Scientist: An arginine sits among hydrophobic residues on a helical stretch of our target, a TusA family sulfurtransferase from Pasteurellaceae. The binder is a nanobody, numbered sequentially along its chain rather than by an antibody scheme.

The target is: MVNYSLDLTAYRCPLPLFMAKRAIKLLSVDEQLCIHLHQDAILQDFVYLCEKHSCQIETLKHNSDNSIILITKK

The starting design is: DVQLQASGGGSVQAGGSLRLSCVASQNLSRFDTLGWYRQVPGSQRERVALIEGLLIIYAGSVEGRFTISRDNAKNSIYLQMNNLKPEDSAVYYCRAESRRAYWGQGTQVTVSS

The predicted pose of the binder on its target:
Amino acid sequence: MVNYSLDLTAYRCPLPLFMAKRAIKLLSVDEQLCIHLHQDAILQDFVYLCEKHSCQIETLKHNSDNSIILITKK
Amino acid sequence: DVQLQASGGGSVQAGGSLRLSCVASQNLSRFDTLGWYRQVPGSQRERVALIEGLLIIYAGSVEGRFTISRDNAKNSIYLQMNNLKPEDSAVYYCRAESRRAYWGQGTQVTVSS
């Protein structure tokens, strides 16, 4: 189901966005990337990134500890 | 001109640990991407883990159990494999890439239930 996992919890904006963009380029069509983000991450930035790169995004977890998003390459 | 020598495979019981090593014949700093792949007979080689700058990515099936690392002083790439499962059984290959990709010869990992 989830093809790849990327832990970005140690990083703050804007670095996680650039790293996610790079990771998306490694995906083939229909592959899924699970990204773990610091609690302060601005999820709208990742929504915008996914729209630009033909990816679907789903928020799996968003709380005071961290955020987890799932990106699917289309 | 670049040679990669993988080692550290073997047989273990499920739940066990192994540490794979891959020694490069040149300084690791010349490569953009370092990684470990694995292959079961009859299947395509699959990406297990890679390092590219600050980017470290794992296959979802090994997340939380495997750790890729590097030691530039020893020109070595490692894969620490914990809580091994029978489905982790495969030949493991290290890979280093710059303008072209270089592969190690592989090391067999066998996990029995």

Colleague: Every structure and change in binding I describe is computed, not measured. The target's arginine is R22, and it starts in a salt bridge with binder E52. In the binder's CDR2, L50, L55 and I57 cover a patch formed by target Y4, L6, M19, R22, A23 and L26. Binder Y58 and G60 make backbone hydrogen bonds to the target's strand at S5 and N3. Each trial mutates the best design so far, the template.

Scientist: I need a binder at least as good as the template. Does L54R clear that bar?

Colleague: Yes, it's predicted to match it, though the template stays. Leucine at this CDR2 position only grazes target Y11, L15 and M19, and arginine does the same, so there seems to be little packing to lose.

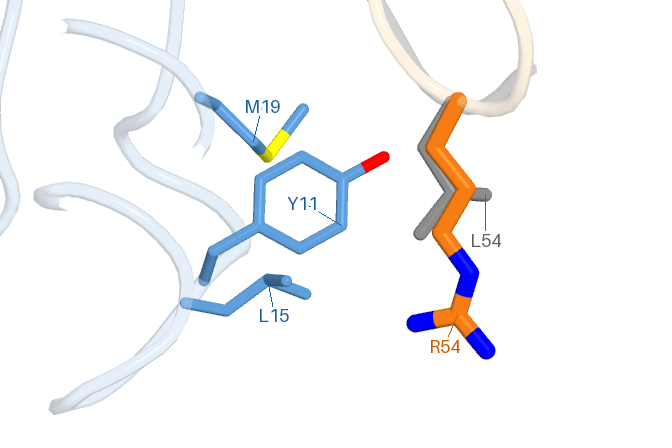
L54R beside target Y11, L15 and M19, with the old side chain gray, the new one orange and target residues blue. In every panel, a dashed line is a polar contact in that particular model; the text counts only contacts that most of the models share.

Scientist: Is the L54D variant a stronger binder?

Colleague: Yes, it's predicted to be far stronger. Aspartate replaces those glancing contacts with packing against target M19 and a salt bridge to R22. Binder E52 trades its own salt bridge with that arginine for a backbone hydrogen bond, and binder R47 gains a hydrogen bond to the backbone of target L26. A well-placed negative charge probably drives the gain. L54D joins the template.

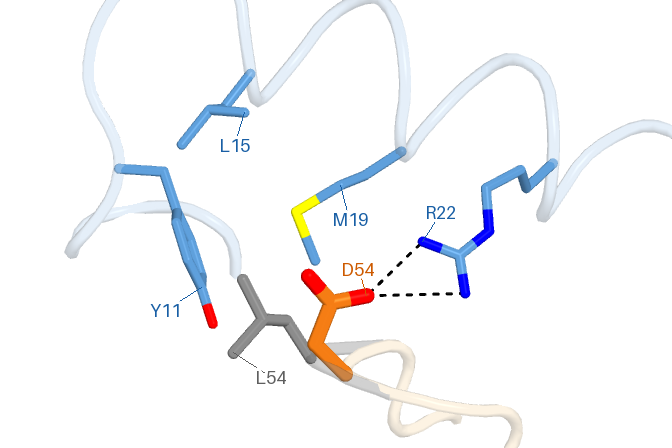
L54D with target Y11, L15, M19 and R22.

Scientist: Is L55I likely to harm binding?

Colleague: Yes, the prediction is that it does. Leucine nestles against target L6, M19, R22 and A23, while isoleucine loses L6. Binder I57 also loses target A23, and binder E63 loses a hydrogen bond to target S5. Branching closer to the backbone may fit this patch less well, and leucine stays.

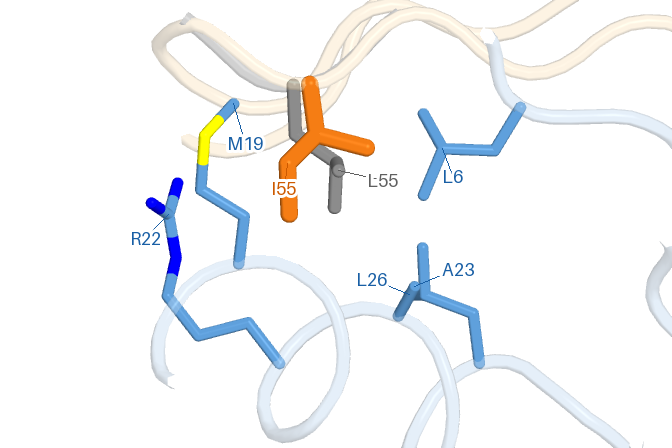
L55I among target L6, M19, R22, A23 and L26.

Scientist: Does I56F at least match the template?

Colleague: Yes, it's predicted to surpass it, and the mutation is carried forward. Both side chains at this CDR2 position merely brush target S5 and L6, so the contacts don't explain the gain.

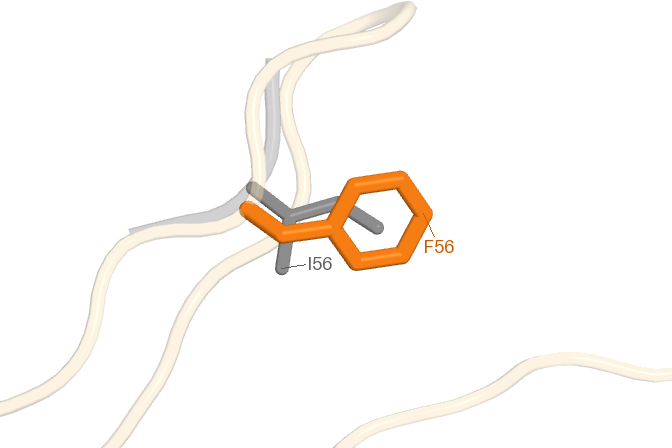
I56F, with no target residue close enough to draw.

Scientist: With F56 in the binder, does L55I make it stronger?

Colleague: No, predicted binding is far weaker, so leucine remains. This time isoleucine keeps leucine's contacts with target L6, M19, R22 and A23. Its shape may be at fault, but the contacts alone don't account for the drop.

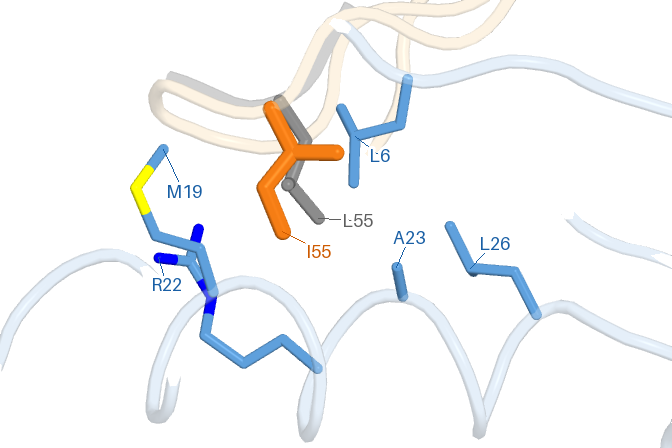
L55I in the F56 template, with target L6, M19, R22, A23 and L26.

Scientist: Is L50W likely to be harmful?

Colleague: Yes, it's expected to hurt, and it isn't kept. Leucine rests on target L26, whereas tryptophan lies against target Y4. The binder's framework residue R47 loses its hydrogen bonds to target Y4 and the L26 backbone, along with its salt bridge to target E31. The large ring plausibly crowds that arginine out of position.

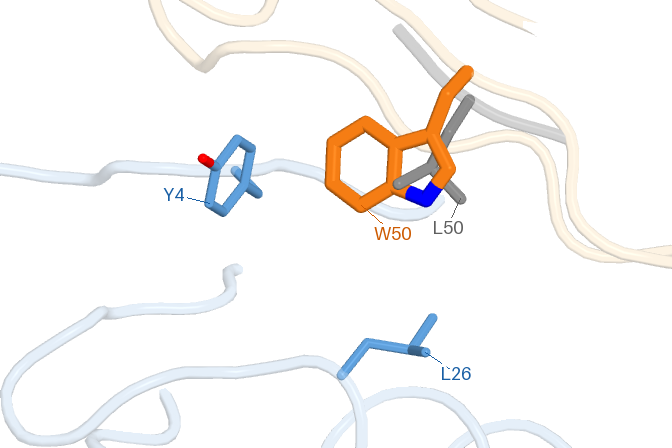
L50W with target Y4 and L26.

Scientist: Is I57L at least as good as the template?

Colleague: No, it falls short in the prediction. Isoleucine spans target Y4 and A23, but leucine holds only Y4, and binder D54 stops packing against target M19. Since these side chains are the same size, shape is the likely difference. Isoleucine stays.

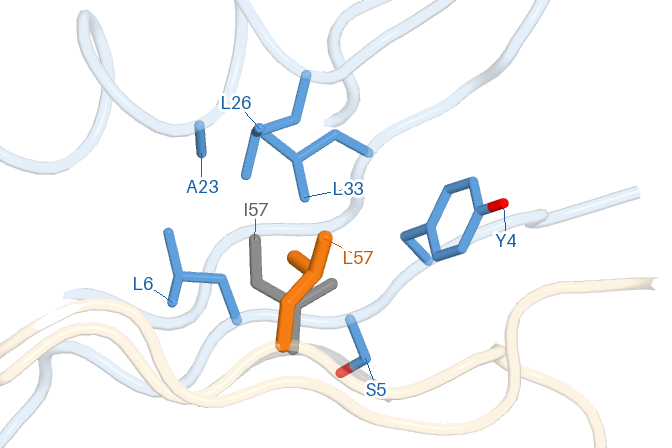
I57L near target Y4, S5, L6, A23, L26 and L33.

Scientist: Does F56M give a stronger binder?

Colleague: No, it's modelled as much weaker, so phenylalanine is retained. Methionine skims target S5 and L6 just as the ring does, while binder R47 loses its salt bridge with target E31. The ring might support the binder's own conformation, but the local contacts offer no explanation.

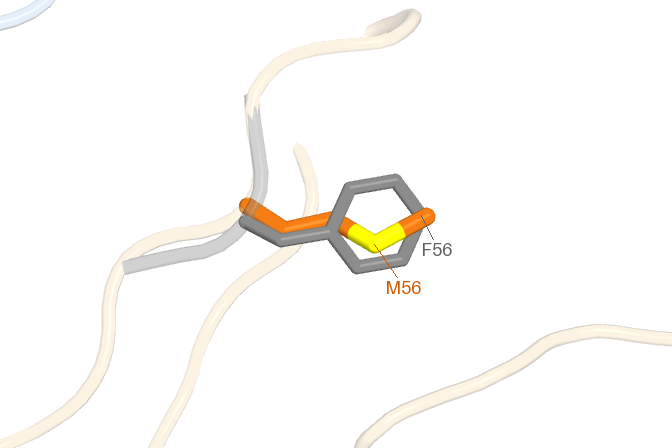
F56M, with no target residue near enough to show.

Scientist: Is L55M likely to damage binding?

Colleague: No, it's predicted to be neutral, and the template is unchanged. Methionine reaches target L6, M19, R22 and A23 as leucine does, although binder I57 loses target A23. A flexible, unbranched hydrophobic chain seems able to fill the same space.

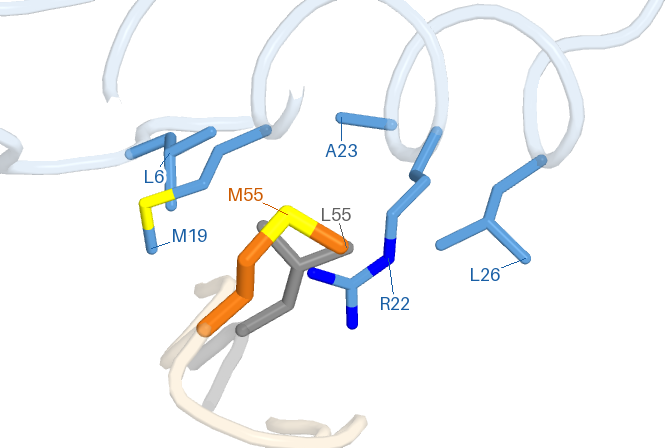
L55M among target L6, M19, R22, A23 and L26.

Scientist: Does A59L meet the bar the template sets?

Colleague: Yes, it's predicted to exceed it and becomes the template. Alanine at this CDR2 position lightly touches target N3 and Y4, and leucine extends that light contact to V2. Extra hydrophobic coverage may help, though such faint contacts are thin evidence.

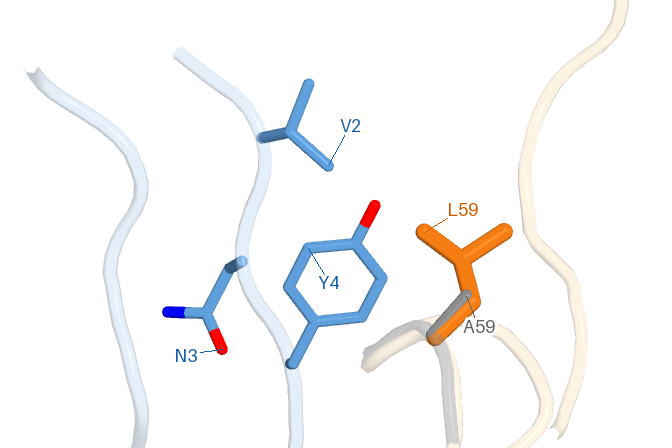
A59L beside target V2, N3 and Y4.

Scientist: Is the G53R variant a stronger binder?

Colleague: No, it's expected to bind about as well, so glycine stays. This CDR2 glycine hardly meets target R22, and the mutation puts another positive charge close to it. That would ordinarily be unfavorable, but perhaps solvent screens the repulsion.

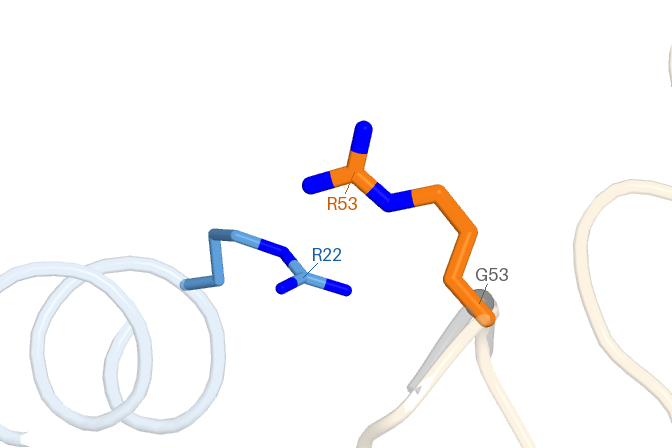
G53R with target R22.

Scientist: Is L59F likely to hurt?

Colleague: Yes, the predicted harm is large, and leucine is kept. Leucine sits lightly against target V2, N3 and Y4, but the phenylalanine variant can't be placed reliably, so there are no new contacts to interpret.

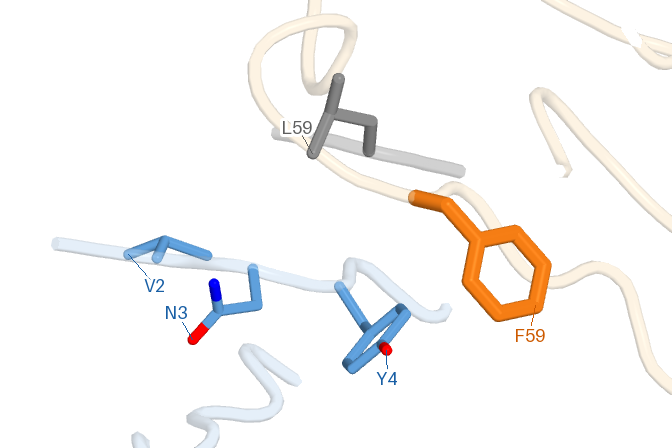
L59F with target V2, N3 and Y4.

Scientist: Does L59I hold up against the template?

Colleague: Yes, it's predicted to equal it, without replacing it. Isoleucine turns leucine's faint contacts with target V2 and Y4 into real packing. Binder I57 also picks up target L6, and binder E63 gains a hydrogen bond to target S5. Added contacts needn't mean better predicted binding.

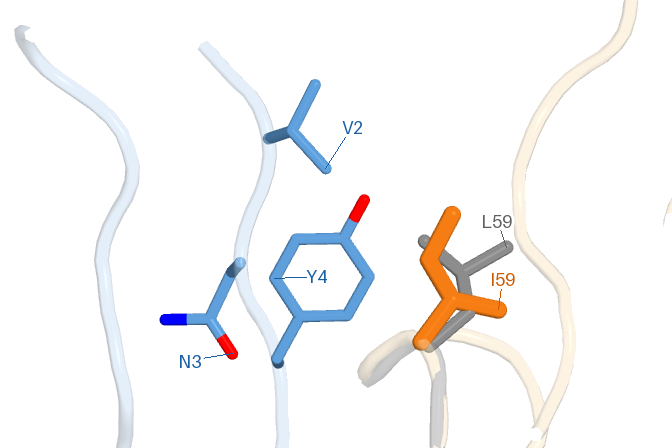
L59I beside target V2, N3 and Y4.

Scientist: Does L55V bind more strongly?

Colleague: No, its computed binding is far weaker, and it's dropped. Valine keeps target L6, M19 and R22 but loses A23. Binder L50 comes off target L26, and target R22 loses both the backbone hydrogen bond with binder E52 and the salt bridge with binder D54. Like isoleucine, valine branches at the beta carbon, which this position seems to tolerate poorly.

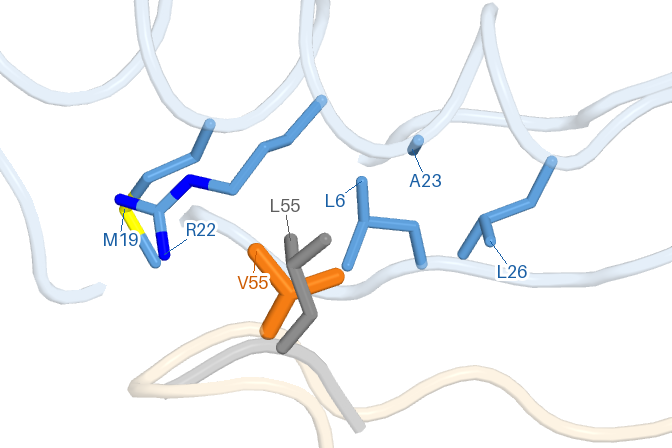
L55V among target L6, M19, R22, A23 and L26.

Scientist: Would I57W be harmful to binding?

Colleague: Yes, severely so in the prediction, and isoleucine remains. It fits against target Y4 and A23, whereas the tryptophan variant yields no trustworthy bound structure. The ring may be too bulky, but there are no contacts to confirm that.

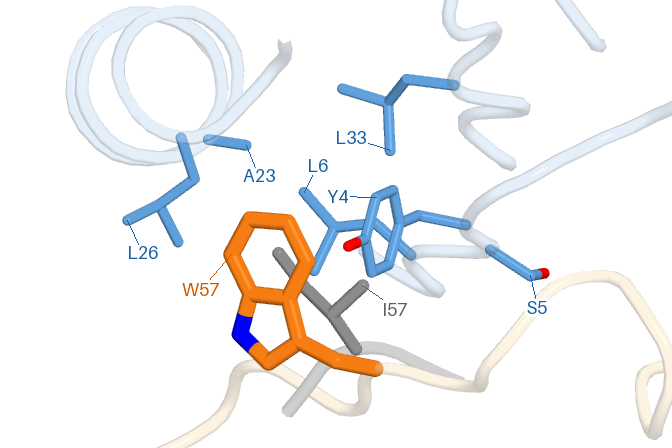
I57W with target Y4, S5, L6, A23, L26 and L33.

Scientist: Does L59Y do at least as well as the template?

Colleague: No, it's predicted to fall far short and isn't kept. Its placement is too uncertain to compare with leucine's light touch on target V2, N3 and Y4. Together with the phenylalanine trial, this suggests aromatic rings don't suit the position.

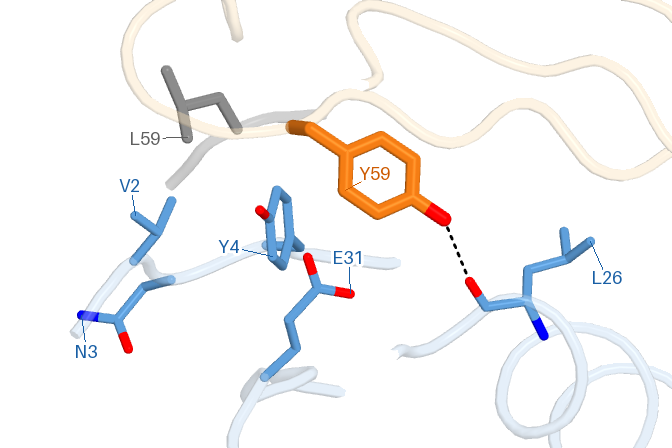
L59Y with target V2, N3, Y4, L26 and E31.

Scientist: Is the E52F variant a stronger binder?

Colleague: No, predicted binding is about the same, so glutamate stays. Phenylalanine at this CDR2 position preserves the backbone hydrogen bond with target R22 and adds packing against target L26. Meanwhile binder L50 loses that leucine and binder I57 loses target A23, so gains and losses may cancel.

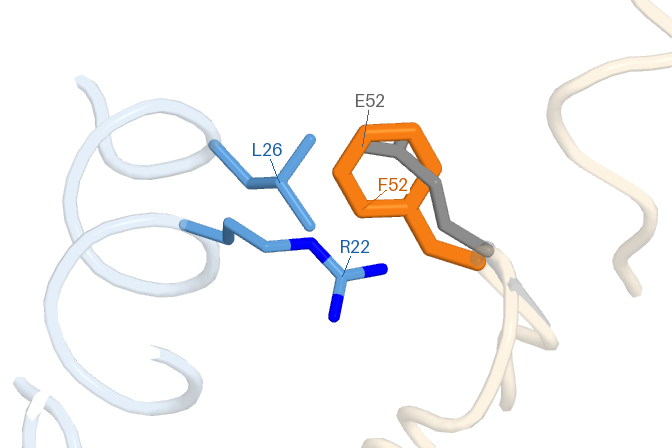
E52F with target R22 and L26.

Scientist: Which design is best overall?

Colleague: The one carrying L54D, I56F and A59L. It's predicted to bind far better than the start, with a confidently modelled interface.

Its sequence is: DVQLQASGGGSVQAGGSLRLSCVASQNLSRFDTLGWYRQVPGSQRERVALIEGDLFIYLGSVEGRFTISRDNAKNSIYLQMNNLKPEDSAVYYCRAESRRAYWGQGTQVTVSS

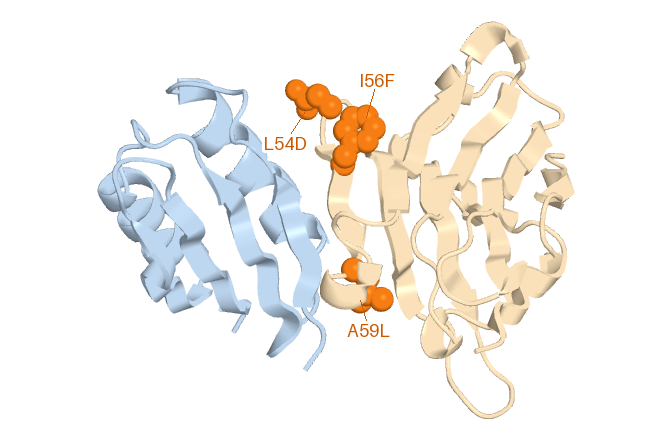
The whole final complex, with the target pale blue, the binder pale orange and the side chains that differ from the start as orange spheres.

Scientist: So what does this target want from a binder?

Colleague: The predictions favor a closely fitted hydrophobic center with an acidic residue beside it. On the binder, that means aspartate at 54 to pair with target R22, leucine or methionine at 55 against target L6, M19, R22 and A23, and isoleucine at 57 across target Y4 and A23. Binder L50 covers target L26, and binder R47 bonds to target Y4, L26 and E31. Binder Y58 and G60 hold the target's strand through their backbones, with binder E63 resting on target S5.

At the binder's margins, the predictions favor phenylalanine at 56 and leucine or isoleucine at 59, while 52 and 53 tolerate the mutations tried. They disfavor beta-branched residues at 55, tryptophan at 50, leucine or tryptophan at 57, methionine at 56, and phenylalanine or tyrosine at 59.